# Side-chain changes in an antibody Fv directed at a Geomicrobium HPr domain

The target was an HPr domain-containing protein from an unclassified Geomicrobium, and the sequence used may represent a single domain of it. The site comprised helical surface, neighbouring strands and several loop residues, including the end of the chain.

Target sequence: MREAQIITIQLDENQTIFELSHCLSRYKSEVFVKKRVGGALYDVNLKSVLGLINLQLKNDDVVTVYAVGHDSREAVEAAVDFLS

Starting antibody Fv: VH: EVQLQESGPSLVKPSQTLSLTCSVTGDYSFIHKKSWIRKFPGNKLEYMGYIKYTGSTYYHPSLKSRISITRDTSKNQYYLQLNSVTTEDTATYYCASNQTSVWGAGTTVTVSS VL: DIVLTQSPATLSVTPGDSVSLSCRASQSIDEVLHWYQQKSHESPRLLIKYASQLESGIPSRFSGSGSGTDFTLSINSVETEDFGMYFCQQDFRLPYTFGGGTKLEIK

Folding the sequences together gives this model.
Amino acid sequence: MREAQIITIQLDENQTIFELSHCLSRYKSEVFVKKRVGGALYDVNLKSVLGLINLQLKNDDVVTVYAVGHDSREAVEAAVDFLS
Amino acid sequence: EVQLQESGPSLVKPSQTLSLTCSVTGDYSFIHKKSWIRKFPGNKLEYMGYIKYTGSTYYHPSLKSRISITRDTSKNQYYLQLNSVTTEDTATYYCASNQTSVWGAGTTVTVSS
Amino acid sequence: DIVLTQSPATLSVTPGDSVSLSCRASQSIDEVLHWYQQKSHESPRLLIKYASQLESGIPSRFSGSGSGTDFTLSINSVETEDFGMYFCQQDFRLPYTFGGGTKLEIK
């Protein structure tokens, strides 16, 4: 199963990419964020700390959060609550 | 399953502070932000603000000078304070969670002399 | 602020009729538009998320469509329990906003 949602990033200074990766580890679905920067498309696994470091999400960025797997709906809802 | 219930006074005098509590049960995920929404007479809904699991808040700009959203994680309770109320603050107040997919029953607050 | 305009304000129908409710956004919100039902003395109930995704437990007679600025909630064969208020809501940009509502009432 696949779920996708478009969101505007709203992170605070106390949120960390490690918390995001950890919180999502309870889901079996793979969870991703897609972001276009200029002509480049970044598609990063949210369970991967290294991928997240390179993405440099900024507040007010518009991104697509999607997941593939049995619990994809729940996984996307959790990621969206974290990121927006 | 997540359940939310609002509580607080049903009548508040103008210029006083409105204080409401949202009690949450069945939420074993710490990541879901909690929102406060109100419905005015005449069916107008206003998103008032939210609090994230970190304690960070967002407030609607028209309320920013007089609203406070706080929490007590040990009680799994979330609080709304609205200072200096007027009759225009008469509304039914809701808390919500999980991308506003889960709402409390609401509590009606009248601001009147 | 993104203004959501719902029409019509009131829709009077007989059970069994099929209806469509409109929500128009003042600027593009992609598909980030949600539909709620609120019956008398109840809290809002999420029906449709992200324009077209039916929420779990919601009858299949409800459907949603649209993207950008024009959105539609459709009810195929209205049932007596469907009467009440319907609101659209966007959370694409802060402040999040609701439409003014459509009242679905029995003719």

All structures and binding effects described here were predicted by computation, and none was measured in the laboratory. Each variant was compared with its parent, the best design at that point. Binder residues are marked VH or VL, and residues without a chain label belong to the target. Numbering is sequential along each chain and follows no antibody scheme.

## The VL loops and the target strands

The first variant combined VL L33V+F92L. VL Leu33, in CDR-L1, had no persistent contact with the target, whereas VL Phe92, in CDR-L3, rested against Val62 and hydrogen-bonded to Thr8 through its backbone. Predicted affinity improved over the starting design, and the variant became the parent. VL Leu92 kept both interactions, VL Val33 stayed out of contact, and VL Tyr50 gained a hydrogen bond to the Ile6 backbone. The smaller side chains may have let the loops settle against the strand, although neither change was tested alone.

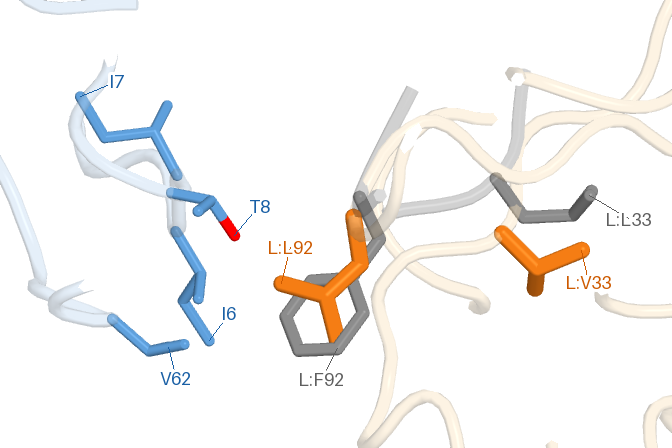
VL L33V+F92L near target Ile6, Thr8 and Val62, with old side chains in gray, new ones in orange and target residues in blue. Only one of the repeated predictions is pictured each time, with dashes for its possible hydrogen bonds; the text goes by what most predictions agree on, which may be fewer bonds.

VL D30N removed the charge of VL Asp30, a CDR-L1 residue with no regular partner on the target. The modeled complex suggested that binding was essentially unchanged, and the parent was retained. VL Asn30 likewise made no lasting contact.

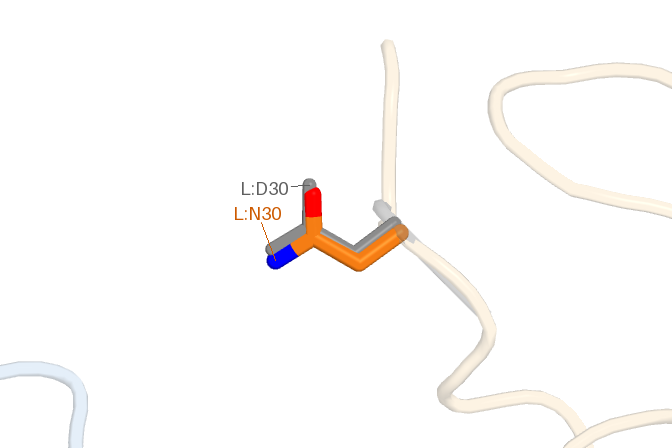
VL D30N, with no target residue near enough to be drawn.

## The interface around Asp81 and Ser84

VH H32K+K33Y altered adjacent CDR-H1 residues. VH His32 had lain against Glu77 and Asp81, hydrogen-bonding to the latter, and VH Lys33 had bonded to the Ser84 backbone. In simulations of the complex, this variant bound far less favorably than the parent and was discarded. It could not be placed reliably on the target, so its contacts were unknown. Disruption of the polar contacts at the target's C-terminal end was a reasonable explanation, but either change could have been responsible.

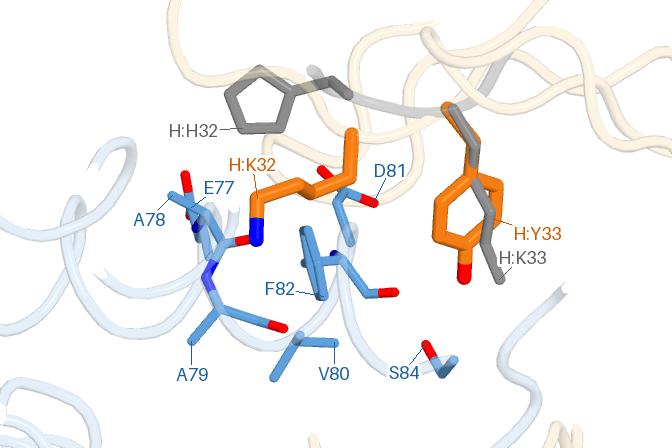
VH H32K+K33Y laid onto the parent's pose, beside target Glu77, Asp81 and Ser84.

In VH Q99F + VL L94Q, both third loops changed. VH Gln99 had contacted Val80 and hydrogen-bonded to Asp81, while VL Leu94 had leaned on Gln10. The pair rendered the binder less potent in predicted binding and was not kept. VH Phe99 only grazed Asp81, as VL Gln94 did Gln10. VH His32 also lost its contact with Glu77, and the bonds from VH Lys52 to the Phe82 backbone and VL Tyr50 to the Ile6 backbone disappeared. A phenyl ring cannot replace an amide's hydrogen bond, but the loosening across both chains may have reflected both changes.

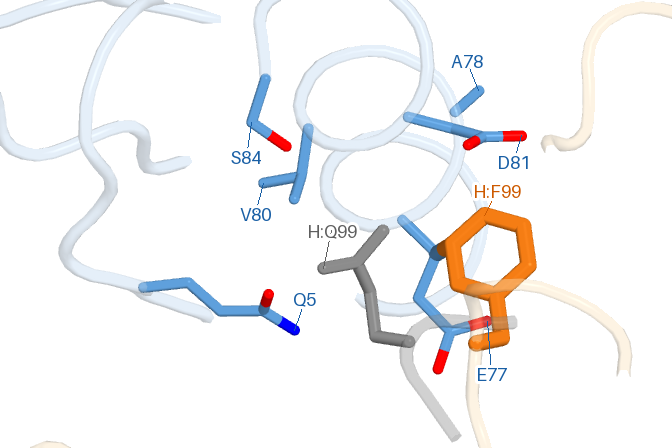
VH Q99F among target Gln5, Glu77, Val80, Asp81 and Ser84.

## CDR-H2 and CDR-L3

VH Y53F removed the hydroxyl of VH Tyr53, which had hydrogen-bonded to Glu19 and packed against Glu19 and Phe82. Following this change, the binder was predicted to bind more strongly, and the variant became the parent. VH Phe53 lay against Cys23 and Phe82. The bond to Glu19 was gone, as was one between VH Thr54 and Asp12, which suggested that a better fit of the ring on this nonpolar patch outweighed the polar losses. Exposed hydrogen bonds often contribute little because water competes for the same groups.

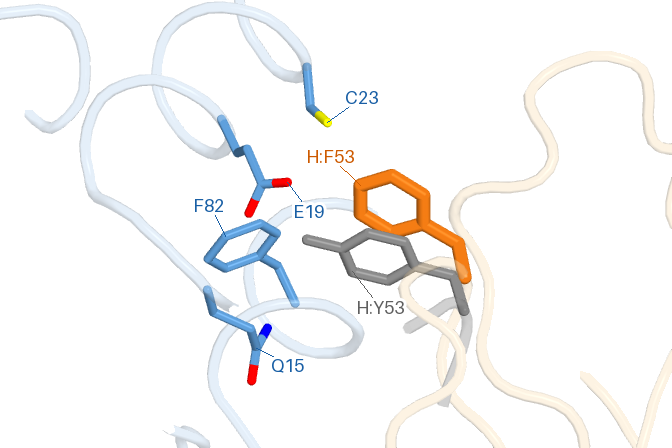
VH Y53F with target Gln15, Glu19, Cys23 and Phe82.

VH S56Y placed an aromatic ring where VH Ser56 had hydrogen-bonded to Asp12. With it in place, the binder was expected to bind about as well as the parent, so serine stayed. VH Tyr56 packed against Asp12, and VH Thr54 recovered its bond to that residue, an exchange that was apparently even.

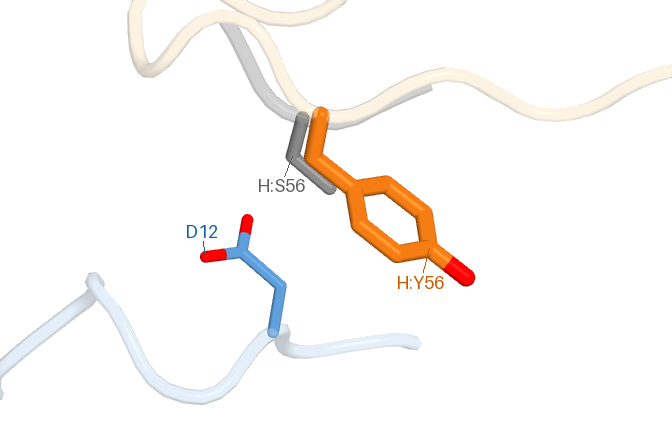
VH S56Y beside target Asp12.

VL L92A shortened VL Leu92, which had contacted Val62 and made the backbone bond to Thr8. Computed affinity declined steeply from the parent, and leucine was retained. No dependable binding arrangement emerged. Alanine has the same backbone groups as leucine and phenylalanine, so the position probably needed a substantial side chain to cover Val62 and hold the loop in place.

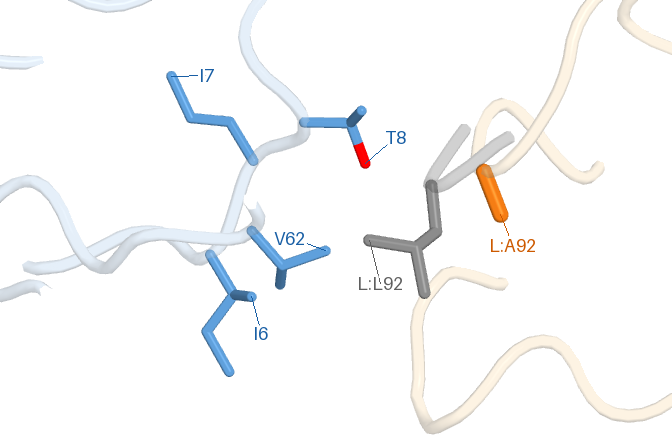
VL L92A with target Ile6, Ile7, Thr8 and Val62.

## The VH loops on the helical face

VH F30W enlarged VH Phe30, a CDR-H1 residue without a stable target contact. The modeled complex suggested that the change tightened binding, and it was carried forward. VH Trp30 brushed His22, and nearby VH Tyr28 came to rest on Arg26. The larger ring may have helped by shifting the loop toward this edge of the site, since its own contact was slight.

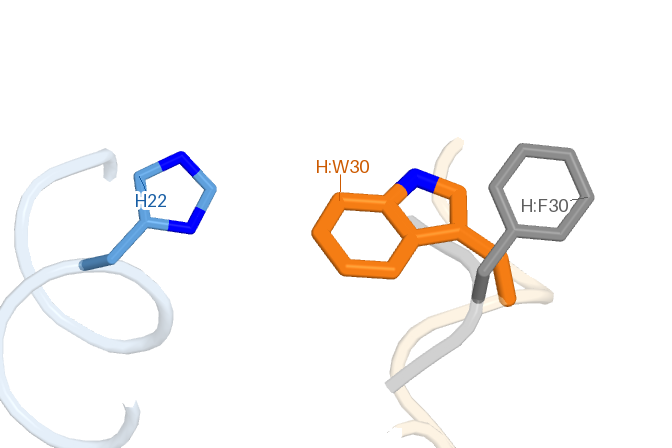
VH F30W beside target His22.

VH K33P+F53Y replaced VH Lys33, which had lain along Asp81 and bonded to the Ser84 backbone, and VH Phe53, which had contacted Phe82. In simulations, the variant bound much less favorably than the parent and was dropped. Its position on the target was uncertain. Proline lacks lysine's hydrogen-bond donors and constrains the backbone, which may have compounded the disadvantage already seen for VH Tyr53, but the two effects were not separated.

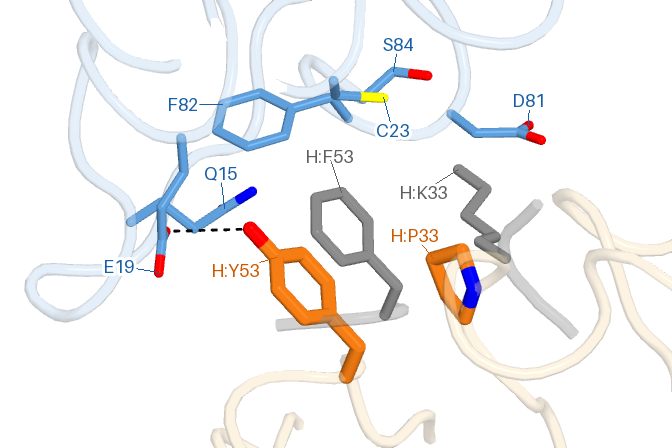
VH K33P+F53Y with target Glu19, Cys23, Asp81, Phe82 and Ser84.

## CDR-L1 and the surface around Ile6

VL D30N was next applied to the current parent, in which VL Asp30 still had no consistent target contact. It rendered the binder far less potent in predicted binding and was not adopted. VL Asn30 lightly touched Ile6 and Val62, and VH Trp30 gained contact with Arg26. These contacts did not explain why a previously neutral change now cost so much.

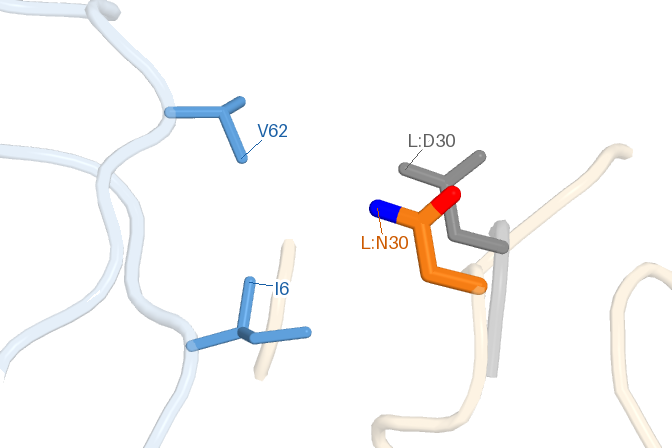
VL D30N near target Ile6 and Val62.

VL D30N+E31K paired the same change with a charge reversal at VL Glu31, which had rested on Ile6. Following these changes, the binder was predicted to bind more strongly, and both entered the parent. VL Asn30 skimmed Ile6, VL Lys31 had no lasting contact, and VH His32 gained packing against Ala78. Comparison with the preceding variant showed that VL E31K made the difference, at least alongside VL Asn30. A more positive loop may have suited strands bearing Glu3 and Asp60, although no salt bridge to either appeared.

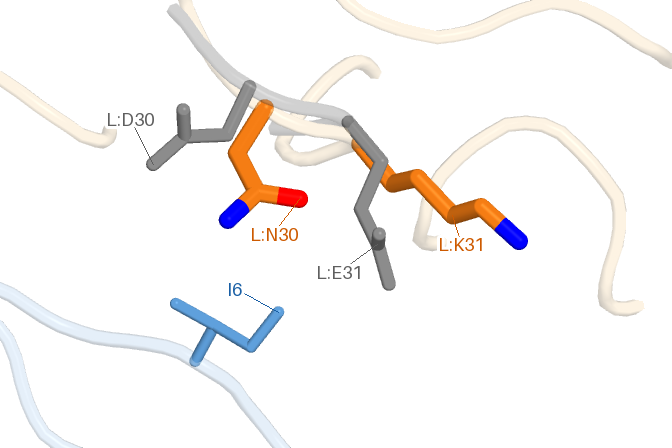
VL D30N+E31K beside target Ile6.

VL V32F+Y96F introduced phenylalanine at VL Val32, which had packed against Ile6, and at VL Tyr96, which had hydrogen-bonded to the Ser84 backbone from CDR-L3. Predicted affinity fell far below that of the parent, which was kept. The variant had no well-defined placement. Crowding at Ile6, loss of the tyrosine hydroxyl, or both could have accounted for this.

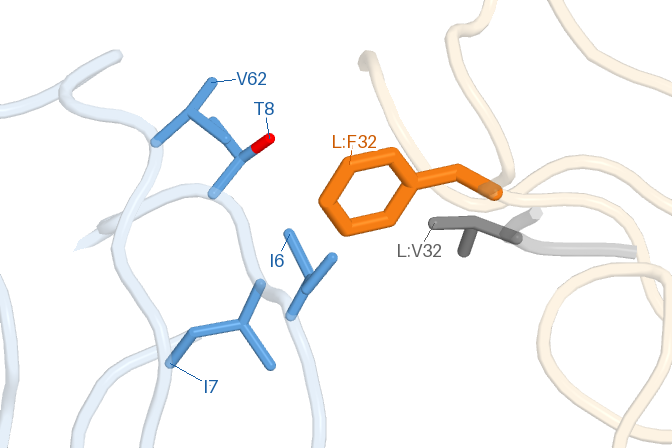
VL V32F with target Ile6, Ile7, Thr8 and Val62.

## Contacts surrounding Phe82 and across the two chains

VH K52I + VL L92W changed one residue in each chain. VH Lys52 had lain against Gln15 and hydrogen-bonded to it and to the backbones of Gln10 and Phe82, while VL Leu92 had engaged Thr8 and Val62. Modeling suggested that the pair greatly loosened binding, and it was rejected. No trustworthy complex was obtained. Isoleucine cannot reproduce lysine's bridging bonds, and tryptophan may have been too large for a position that had accommodated phenylalanine, but neither explanation was tested separately.

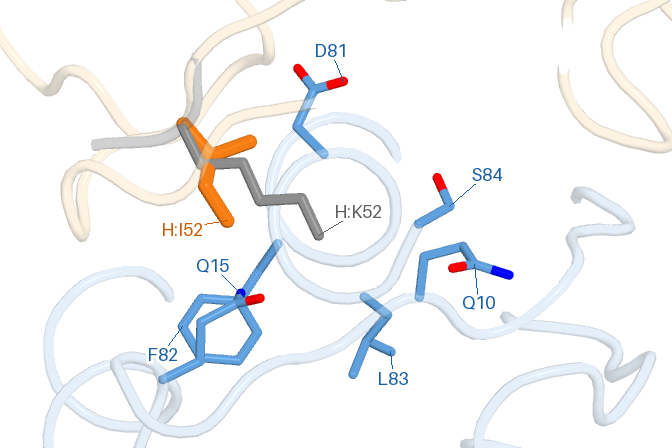
VH K52I laid onto the parent's pose, near target Gln10, Gln15, Phe82 and Ser84.

VH F53L substituted a branched aliphatic side chain for VH Phe53, which in this parent contacted Glu19, Cys23 and Phe82. The simulated variant bound far less favorably, so phenylalanine remained. VH Leu53 scarcely reached Cys23, and packing was lost between VH Trp30 and His22, VH Thr54 and Glu19, and VH Ser56 and Gln15. Together with the tyrosine comparison, this implied that the patch preferred a broad, nonpolar ring and that hydrophobicity alone was insufficient.

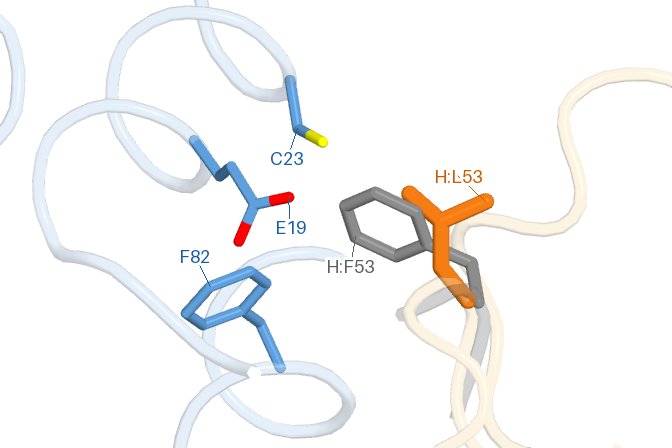
VH F53L with target Glu19, Cys23 and Phe82.

VH S56T+N98E altered VH Ser56, which had bonded to Asp12 and touched Gln15, and VH Asn98, which had bonded to Glu77 from CDR-H3. With both in place, the binder was expected to bind much worse, and neither was kept. VH Thr56 packed against Asp12 and preserved that bond, whereas VH Glu98 lost the bond to Glu77 and only grazed Asp81. VH Gln99 gained contact with Glu77, but CDR-H1 lost packing at His22, Arg26 and Ala78. Repulsion between the new carboxylate and the acidic helix was plausible, though a cost from threonine could not be excluded.

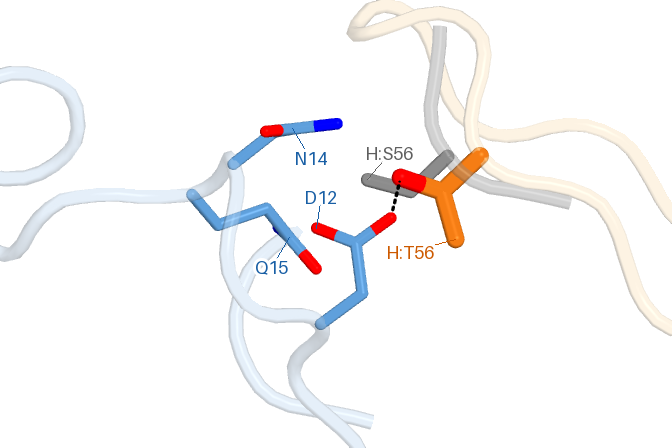
VH S56T near target Asp12, Asn14 and Gln15.

VH K33R + VL V32Q replaced VH Lys33, the partner of Asp81 and the Ser84 backbone, and VL Val32, which had rested on Ile6. Computed affinity declined sharply, and the parent stood. VH Arg33 nevertheless kept the earlier contacts and added a salt bridge to Asp81, while VL Gln32 stayed against Ile6 and bonded to its backbone. Elsewhere, VH His32 parted from Ala78 and VL Leu92 from Val62. The new polar bonds may not have repaid the lost packing, but the contacts did not readily explain so large a decline.

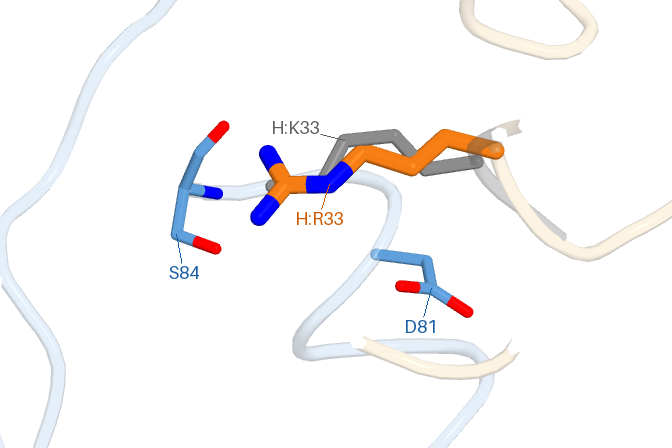
VH K33R beside target Asp81 and Ser84.

## The interface as a whole

The best design carried VH F30W+Y53F and VL D30N+E31K+L33V+F92L. It was predicted to bind far better than the starting Fv, and its interface was modeled with confidence.

Final sequence: VH: EVQLQESGPSLVKPSQTLSLTCSVTGDYSWIHKKSWIRKFPGNKLEYMGYIKFTGSTYYHPSLKSRISITRDTSKNQYYLQLNSVTTEDTATYYCASNQTSVWGAGTTVTVSS VL: DIVLTQSPATLSVTPGDSVSLSCRASQSINKVVHWYQQKSHESPRLLIKYASQLESGIPSRFSGSGSGTDFTLSINSVETEDFGMYFCQQDLRLPYTFGGGTKLEIK

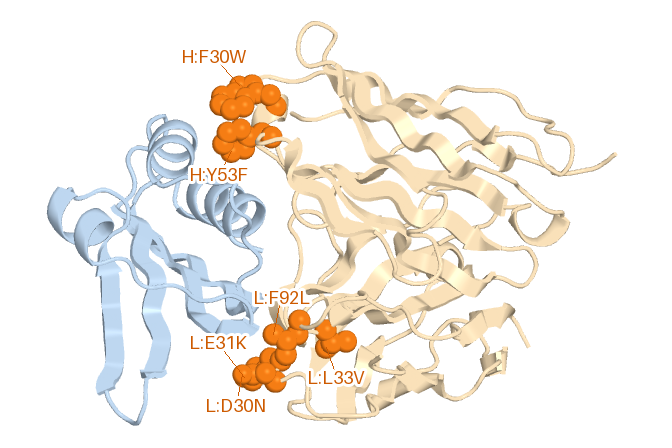
The whole final complex, with the target in pale blue, the binder in pale orange and side chains that differ from the start as orange spheres.

The predictions favored nonpolar packing on both the helices and the strands. On the helices, this meant VH Phe53 against Glu19, Cys23 and Phe82, and the large ring of VH Trp30 beside His22. On the strands, it meant a substantial hydrophobic side chain such as VL Leu92 over Val62, with compact VL Val32 and aromatic VL Tyr50 against Ile6. Nearby, VL Lys31 was preferred to glutamate when VL Asn30 was present.

The favored design also retained a polar network. VH Lys52 bridged Gln10, Gln15 and Phe82; VH His32, VH Asn98 and VH Gln99 hydrogen-bonded to the acidic helix at Glu77 or Asp81; and VH Lys33, VH Tyr50 and VL Tyr96 met the Ser84 backbone. Every variant that altered these residues was predicted to bind worse, although each carried two changes, leaving individual requirements uncertain. The predictions argued most directly against alanine at VL position 92, leucine at VH position 53 and VL D30N on its own. More tentatively, they disfavored placing an acid opposite the acidic helix, replacing the network's donors with nonpolar groups, or giving up established packing for additional polar bonds.